Design review: a minibinder for archaeal methionine--tRNA ligase

The starting design is a 68-residue minibinder that pairs a strand with residues of the target, an archaeal methionine--tRNA ligase, and lays its third and fourth helices across the hydrophobic surface alongside. Structures and outcomes here all come from computation rather than measurement.

Target sequence: MELYDVSEFWKFDMRVGKVIKAEKLKRTRKLIKLVVDFGKETRTIVTGIADQYNPKDLEGKKFIFVLNLKPKEFSGVKSEGMLIVAEEENGKVYLLPVPEEVPVGTKVW

Starting binder: SEEVERRVAAALRNPDLGLEILSRAGIRLRFFDGPFSSGVLSPDQQRFFFRKFPYVFADLFRRVLARS

Folding the sequences together gives this model.
């Protein structure tokens, strides 16, 4: 039986967010700017999957994001979280949409 | 197919099976930080995630299993 370090379950603040707006950042190959609703707050998040997904593939859908990371800036846009995806070794990305009935802001723990 | 759906249902009930399915396909959960991969969830973190939010992964498991 494999034992877990309890800190692995508490380290990341992961929440369900609804993408209310998505747009590809001009002059970038891969960057999509997302405006994401978490219920009690809205954040701007930048993700690099425009080479595989259209912004419309994300807009209006719910996903899981990590929120307790230091903000980073990409092409002049401040990103306040990270999108969680599945990725194959060859770089193919699979989106992990959350069912519509799950409330925005639901914590993943 | 019925076989794929049975295997999806099994994976949703058993995080170890879900992890095996993704591992055999070379698929990992990760954080996407702009154009860069910032981190890959460990097997334990992935099992935890499957256990907590199994319905998020049903479509992924289905798509992976249907490839065979």
């Amino acid at each position: 039986m494999e034992l877990y370090d309890v800190s692995e379950f508490w380290k990341f603040d992961m929440r369900v967010g609804k993408v209310i707006k998505a747009e590809k950042l001009k002059r970038t190959r891969k960057l999509i700017k997302l405006v994401v609703d978490f219920g009690k707050e809205t954040r701007t998040i930048v993700t690099g999957i425009a080479d595989q997904y259209n912004p419309k593939d994300l807009e209006g859908k719910k996903f899981i994001f990590v929120l307790n990371l230091k903000p980073k800036e990409f092409s002049g846009v401040k990103s306040e979280g990270m999108l969680i995806v599945a990725e194959e070794e060859n770089g193919k990305v699979y989106l992990l949409p959350v069912p519509e009935e799950v409330p925005v802001g639901t914590k993943v723990w | 197919s019925e076989e794929v759906e049975r295997r999806v249902a099994a994976a949703l009930r058993n995080p170890d099976l879900g992890l095996e399915i993704l591992s055999r396909a070379g698929i990992r959960l990760r954080f996407f930080d702009g154009p860069f991969s910032s981190g890959v969830l460990s097997p334990d973190q992935q099992r935890f995630f499957f256990r907590k939010f199994p319905y998020v992964f049903a479509d992924l498991f289905r798509r992976v299993l249907a490839r065979s």

The first candidate is R30→Y/D44→L/R63→V. Binder R30 salt-bridges target E87, D44 has no steady contact, and R63 lies against target Y94, near target K92. After these substitutions, predicted affinity falls below that of the start, the initial baseline. The model cannot place this binder reliably; losing the salt bridge may contribute.

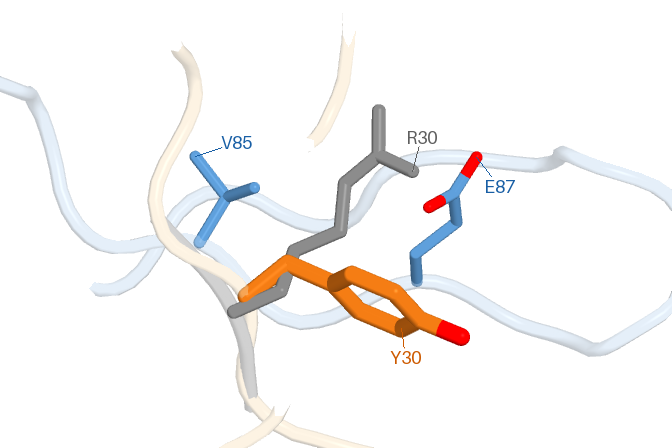
R30→Y near target V85 and E87, with the old side chain gray, the new one orange and target residues blue. In every panel, a dashed line is a polar contact in that particular model; the discussion ignores those that don't recur across predictions.

R47→K/F49→R changes a helix position without steady contact and a ring resting on target M14, I64, I84 and V108. The bottom line is poorer predicted binding. No dependable pose emerges, plausibly because arginine brings charge into a hydrophobic patch.

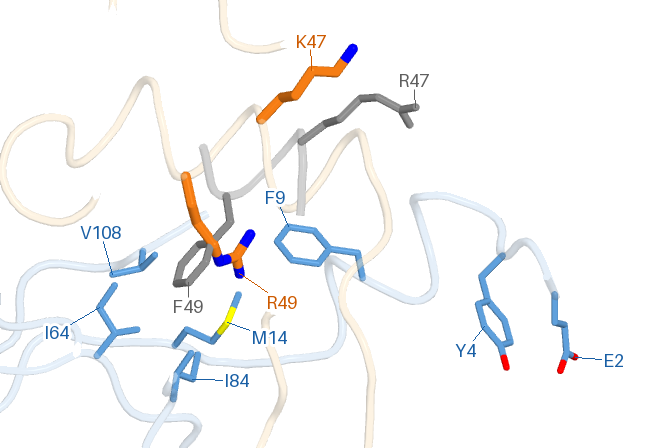
F49→R and R47→K with target M14, I64, I84 and V108.

In F32→A/F36→P/F49→L, binder F32 touches target V85 and backbone-bonds to target L83, F36 lacks a steady partner, and F49 occupies that same patch. Scored against the baseline, binding is predicted to be far better, and all three carry forward. A32 adds backbone hydrogen bonds to target T47 and G48, P36's backbone bonds to target K72, and L49 keeps target M14 and V108. Less bulk may let the loop settle closer, though no substitution is isolated.

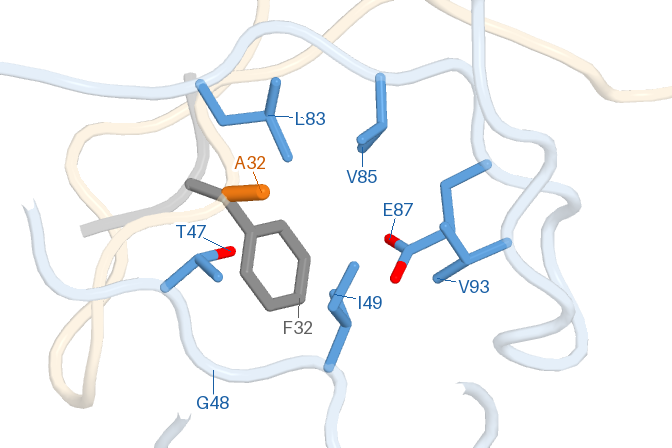
F32→A with target T47, G48, L83 and V85.

A25→G/R67→K alters an alanine grazing target E88 and an arginine bonded to target E88 and Y94. The computed binding call is a large loss. K67 keeps the salt bridge but not the hydrogen bond to target Y94. Arginine's branched tip probably serves both partners better, and glycine may loosen the second helix.

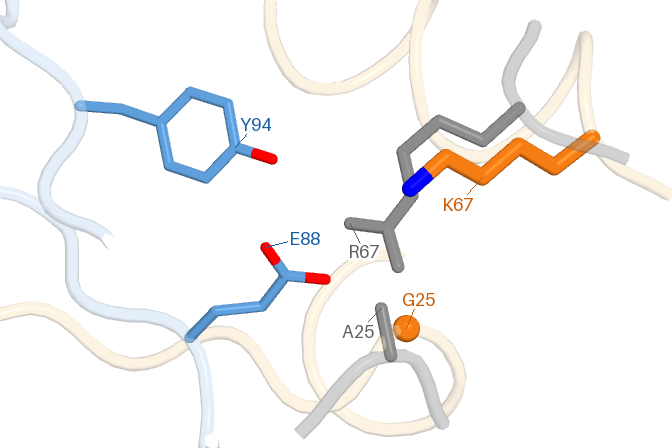
R67→K and A25→G with target E88 and Y94.

I27→H/L60→Y replaces a strand residue against target E88 and Y94 and a helix residue against target A86, Y94 and L96. Carrying these, the binder forms a much weaker modelled interaction. H27 keeps its neighbors, but Y60 loses target Y94 and binder R67 loses its salt bridge. Polar rings may fit here less well than aliphatic chains.

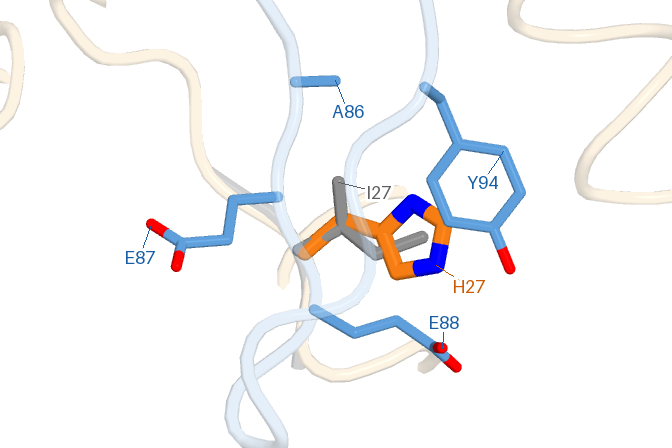
I27→H with target E88 and Y94.

With Q45→E/V56→F, the outgoing glutamine touches target F12, and the valine target L96 and V98. Afterward, the binder is expected to lose substantial affinity. E45 only brushes its partner, while F56 shifts toward target I64 and P99. The ring may crowd the fourth helix, and charge may be unwelcome beside target F12.

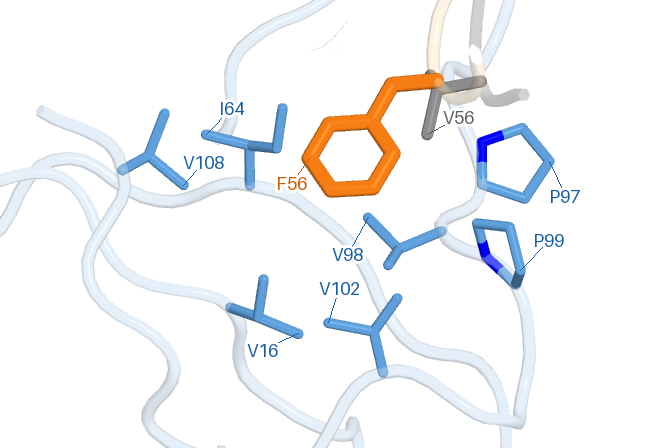
V56→F with target I64, V98 and P99.

G26→N/L29→F/F31→M covers the strand and its approach: G26 backbone-bonds to target E89, L29 meets target A86, and F31 sits among target F12, V66 and M82. The result is far poorer predicted binding, with no reliable placement. The turn may need glycine, or the strand its original side-chain shapes.

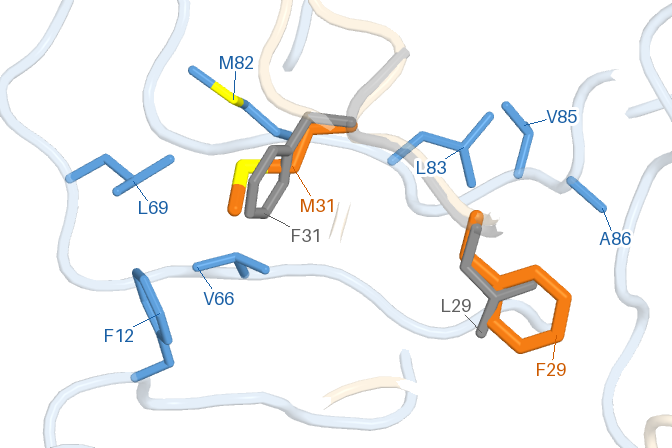
F31→M and L29→F with target F12, V66, M82 and A86.

In A25→K/P36→Y/L49→Q, A25 grazes target E88, P36 bonds to target K72, and L49 contacts target M14 and V108. Compared with the baseline, modelled binding is far worse. K25 remains marginal, Y36 has no steady partner, and Q49 scarcely reaches the hydrophobic patch, which likely suits its polar amide poorly.

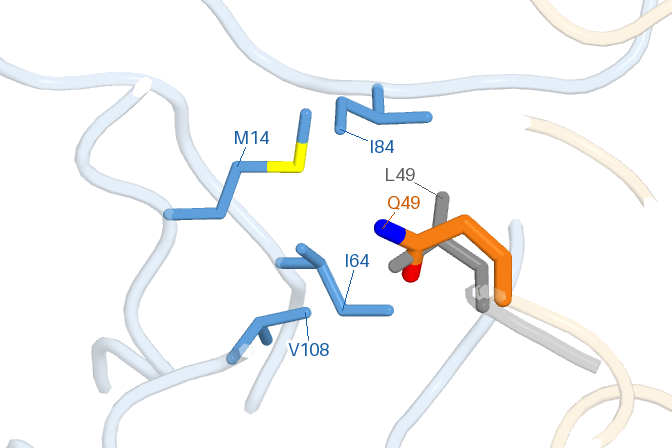
L49→Q with target M14, I64 and V108.

D33→M/L60→I replaces the loop aspartate that salt-bridges target K72 and the leucine on target A86, Y94 and L96. The predicted call is a large loss. M33 lies against target F74 and M82 without the bridge, and I60 retains only target Y94. Both charge pairing and leucine's shape may matter.

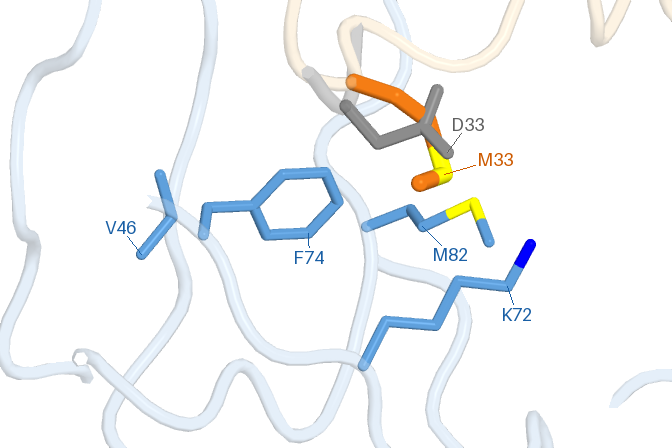
D33→M with target K72, F74 and M82.

For S37→G/V56→A/R63→E, loop residue S37 has no steady contact, V56 touches target L96 and V98, and R63 touches target Y94. This binder forms a stronger predicted interaction and becomes the baseline. G37's backbone bonds to target E87, A56 keeps valine's partners, and E63 salt-bridges target K92. Loop flexibility and complementary charge are both plausible contributors.

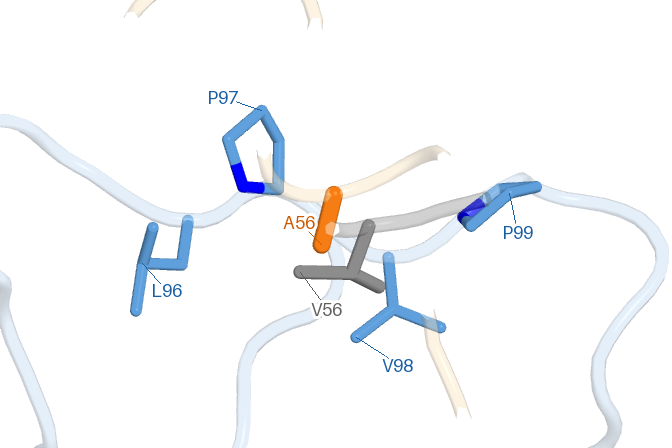
V56→A with target L96 and V98.

In E5→D/L49→F/Y55→P, E5 lacks steady contact, L49 touches target M14, I64, V108 and W109, and Y55 skims target P97 and P99. After the change, computed affinity drops. D5 stays unengaged, F49 trades target V108 and W109 for I84 and L96, and P55 meets target P99. Leucine may fit the patch better, or proline may disturb the fourth helix.

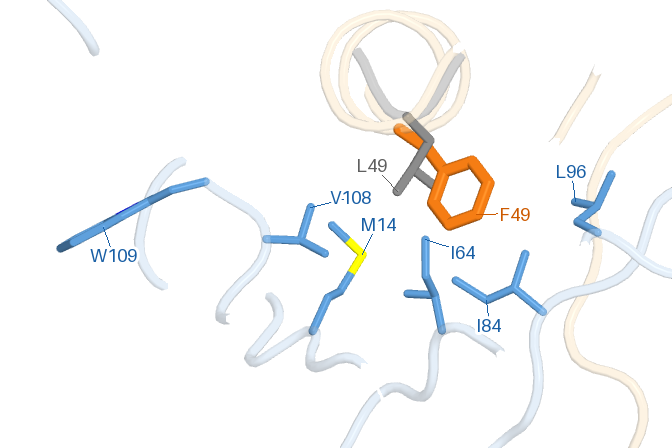
L49→F with target M14, I64, I84 and L96.

R28→A/F31→H/D33→L alters a strand residue backbone-bonded to target E87, the ring among target F12, V66, M82 and I84, and the partner of target K72. The bottom line is far poorer predicted binding, without a settled pose. Burying a polar ring and removing a salt bridge are likely costs.

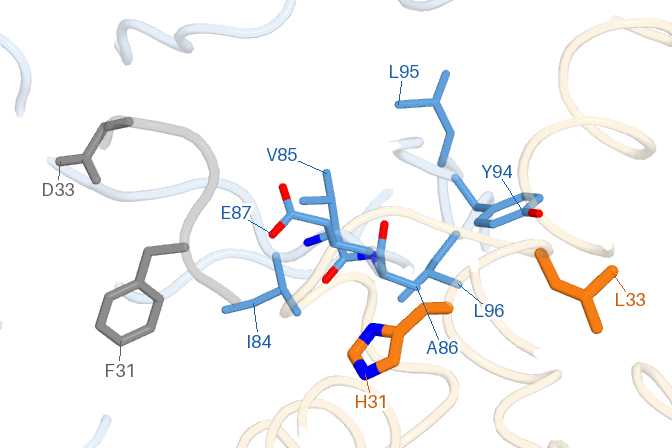
F31→H and D33→L, overlaid on the baseline pose, with target I84, V85 and A86.

S1→G/F53→A changes the unengaged N-terminus and a loop ring contacting target V16, I64, V98, V102 and V108. Against the baseline, modelled binding is better, and both carry forward. G1 stays free and A53 keeps only target V108, while binder F48 gains target M14 and Y55 now rests on target V98, P99 and V102. Removing the ring may let its neighbors seat better.

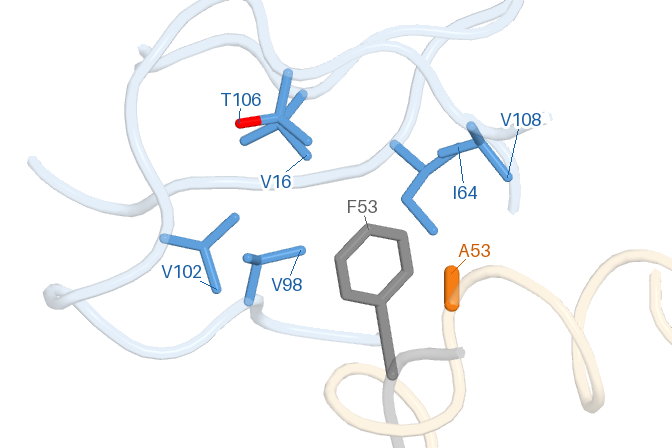
F53→A with target V16, I64, V102 and V108.

P35→Y/Y55→L/D59→P replaces that tyrosine and two residues without steady contacts. The computed call is a large loss. Y35 reaches target F74, but L55 holds only target P99, and the loop's backbone bonds rearrange. Leucine probably covers too little surface, and P59 may distort the fourth helix.

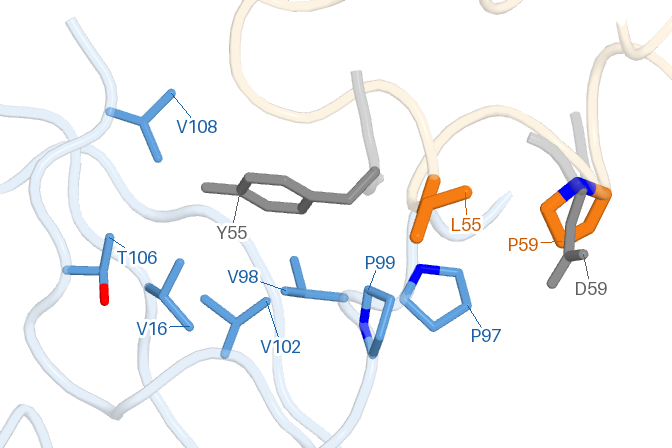
Y55→L and D59→P with target V98, P99 and V102.

In E5→D/P36→Y/Y55→P, E5 is unengaged, P36 brushes target K30 and E87, and Y55 covers target V98, P99 and V102. Carrying these, the binder is predicted to interact much more weakly. Its placement is uncertain, so contacts cannot explain the result.

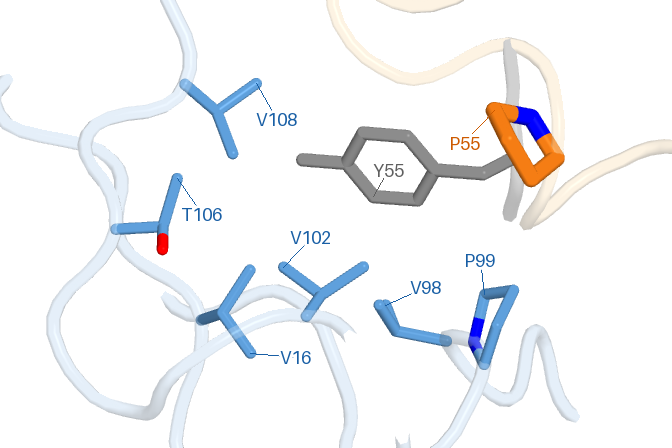
Y55→P with target V98, P99 and V102.

F48→V/Y55→T/E63→V replaces the ring spanning target F9, W10, M14, V108 and W109, the same tyrosine, and the glutamate against target Y94. Afterward, expected affinity falls sharply. V48 retains only target F9, T55 only target P99, and V63 hardly meets target Y94. The shorter side chains apparently leave hydrophobic surface uncovered.

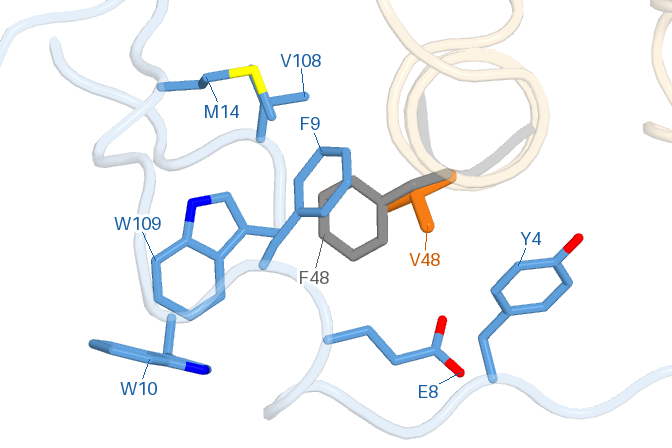
F48→V with target F9, W10, M14 and W109.

For I27→V/A32→I/Y55→I, I27 touches target E88 and Y94, A32 backbone-bonds to target G48 and L83, and Y55 sits as before. The verdict is far poorer predicted binding. V27 loses target Y94, I32 gains target I49 but drops the bond to target G48, and I55 keeps only target P99. Bulk at binder position 32 may hold the loop away, compounding the lost packing.

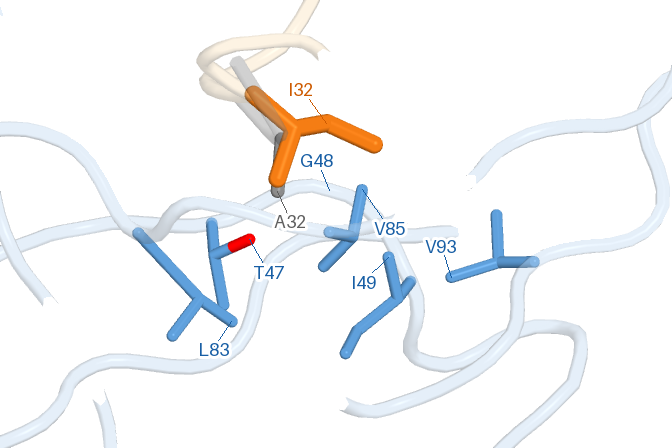
A32→I with target G48, I49, L83 and V85.

The best design overall carries S1→G/F32→A/F36→P/S37→G/F49→L/F53→A/V56→A/R63→E. Its interface is confidently modelled, and its predicted binding is far better than the start's.

Final binder: GEEVERRVAAALRNPDLGLEILSRAGIRLRFADGPPGSGVLSPDQQRFLFRKAPYAFADLFREVLARS

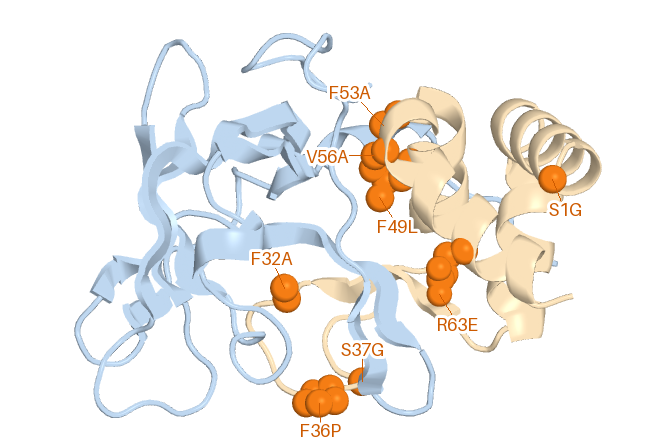
The final complex, with the target pale blue, the binder pale orange and side chains that differ from the start as orange spheres.

The predictions favor a binder whose backbone, from G26 to A32, pairs with target L83 through E89, supported by hydrophobic I27, L29 and F31. On the binder's helices they favor aromatic F48 for the surface around target W10 and W109, aromatic Y55 around target P99, and leucines at 49 and 60. Charges work best in complementary pairs: binder R30, D33 and R67 with target E87, K72 and E88 respectively. Glutamate appears suitable at binder 63, although its bridge to target K92 is absent from the final model.

The predictions also favor small residues at binder 32, 37, 53 and 56, even where a larger one touches more of the target. They argue against polar residues at binder 31 or 49, shrinking the rings at 48 and 55, and giving up the salt bridges at 30 and 33. Because every candidate combines substitutions, each single-position preference remains an inference.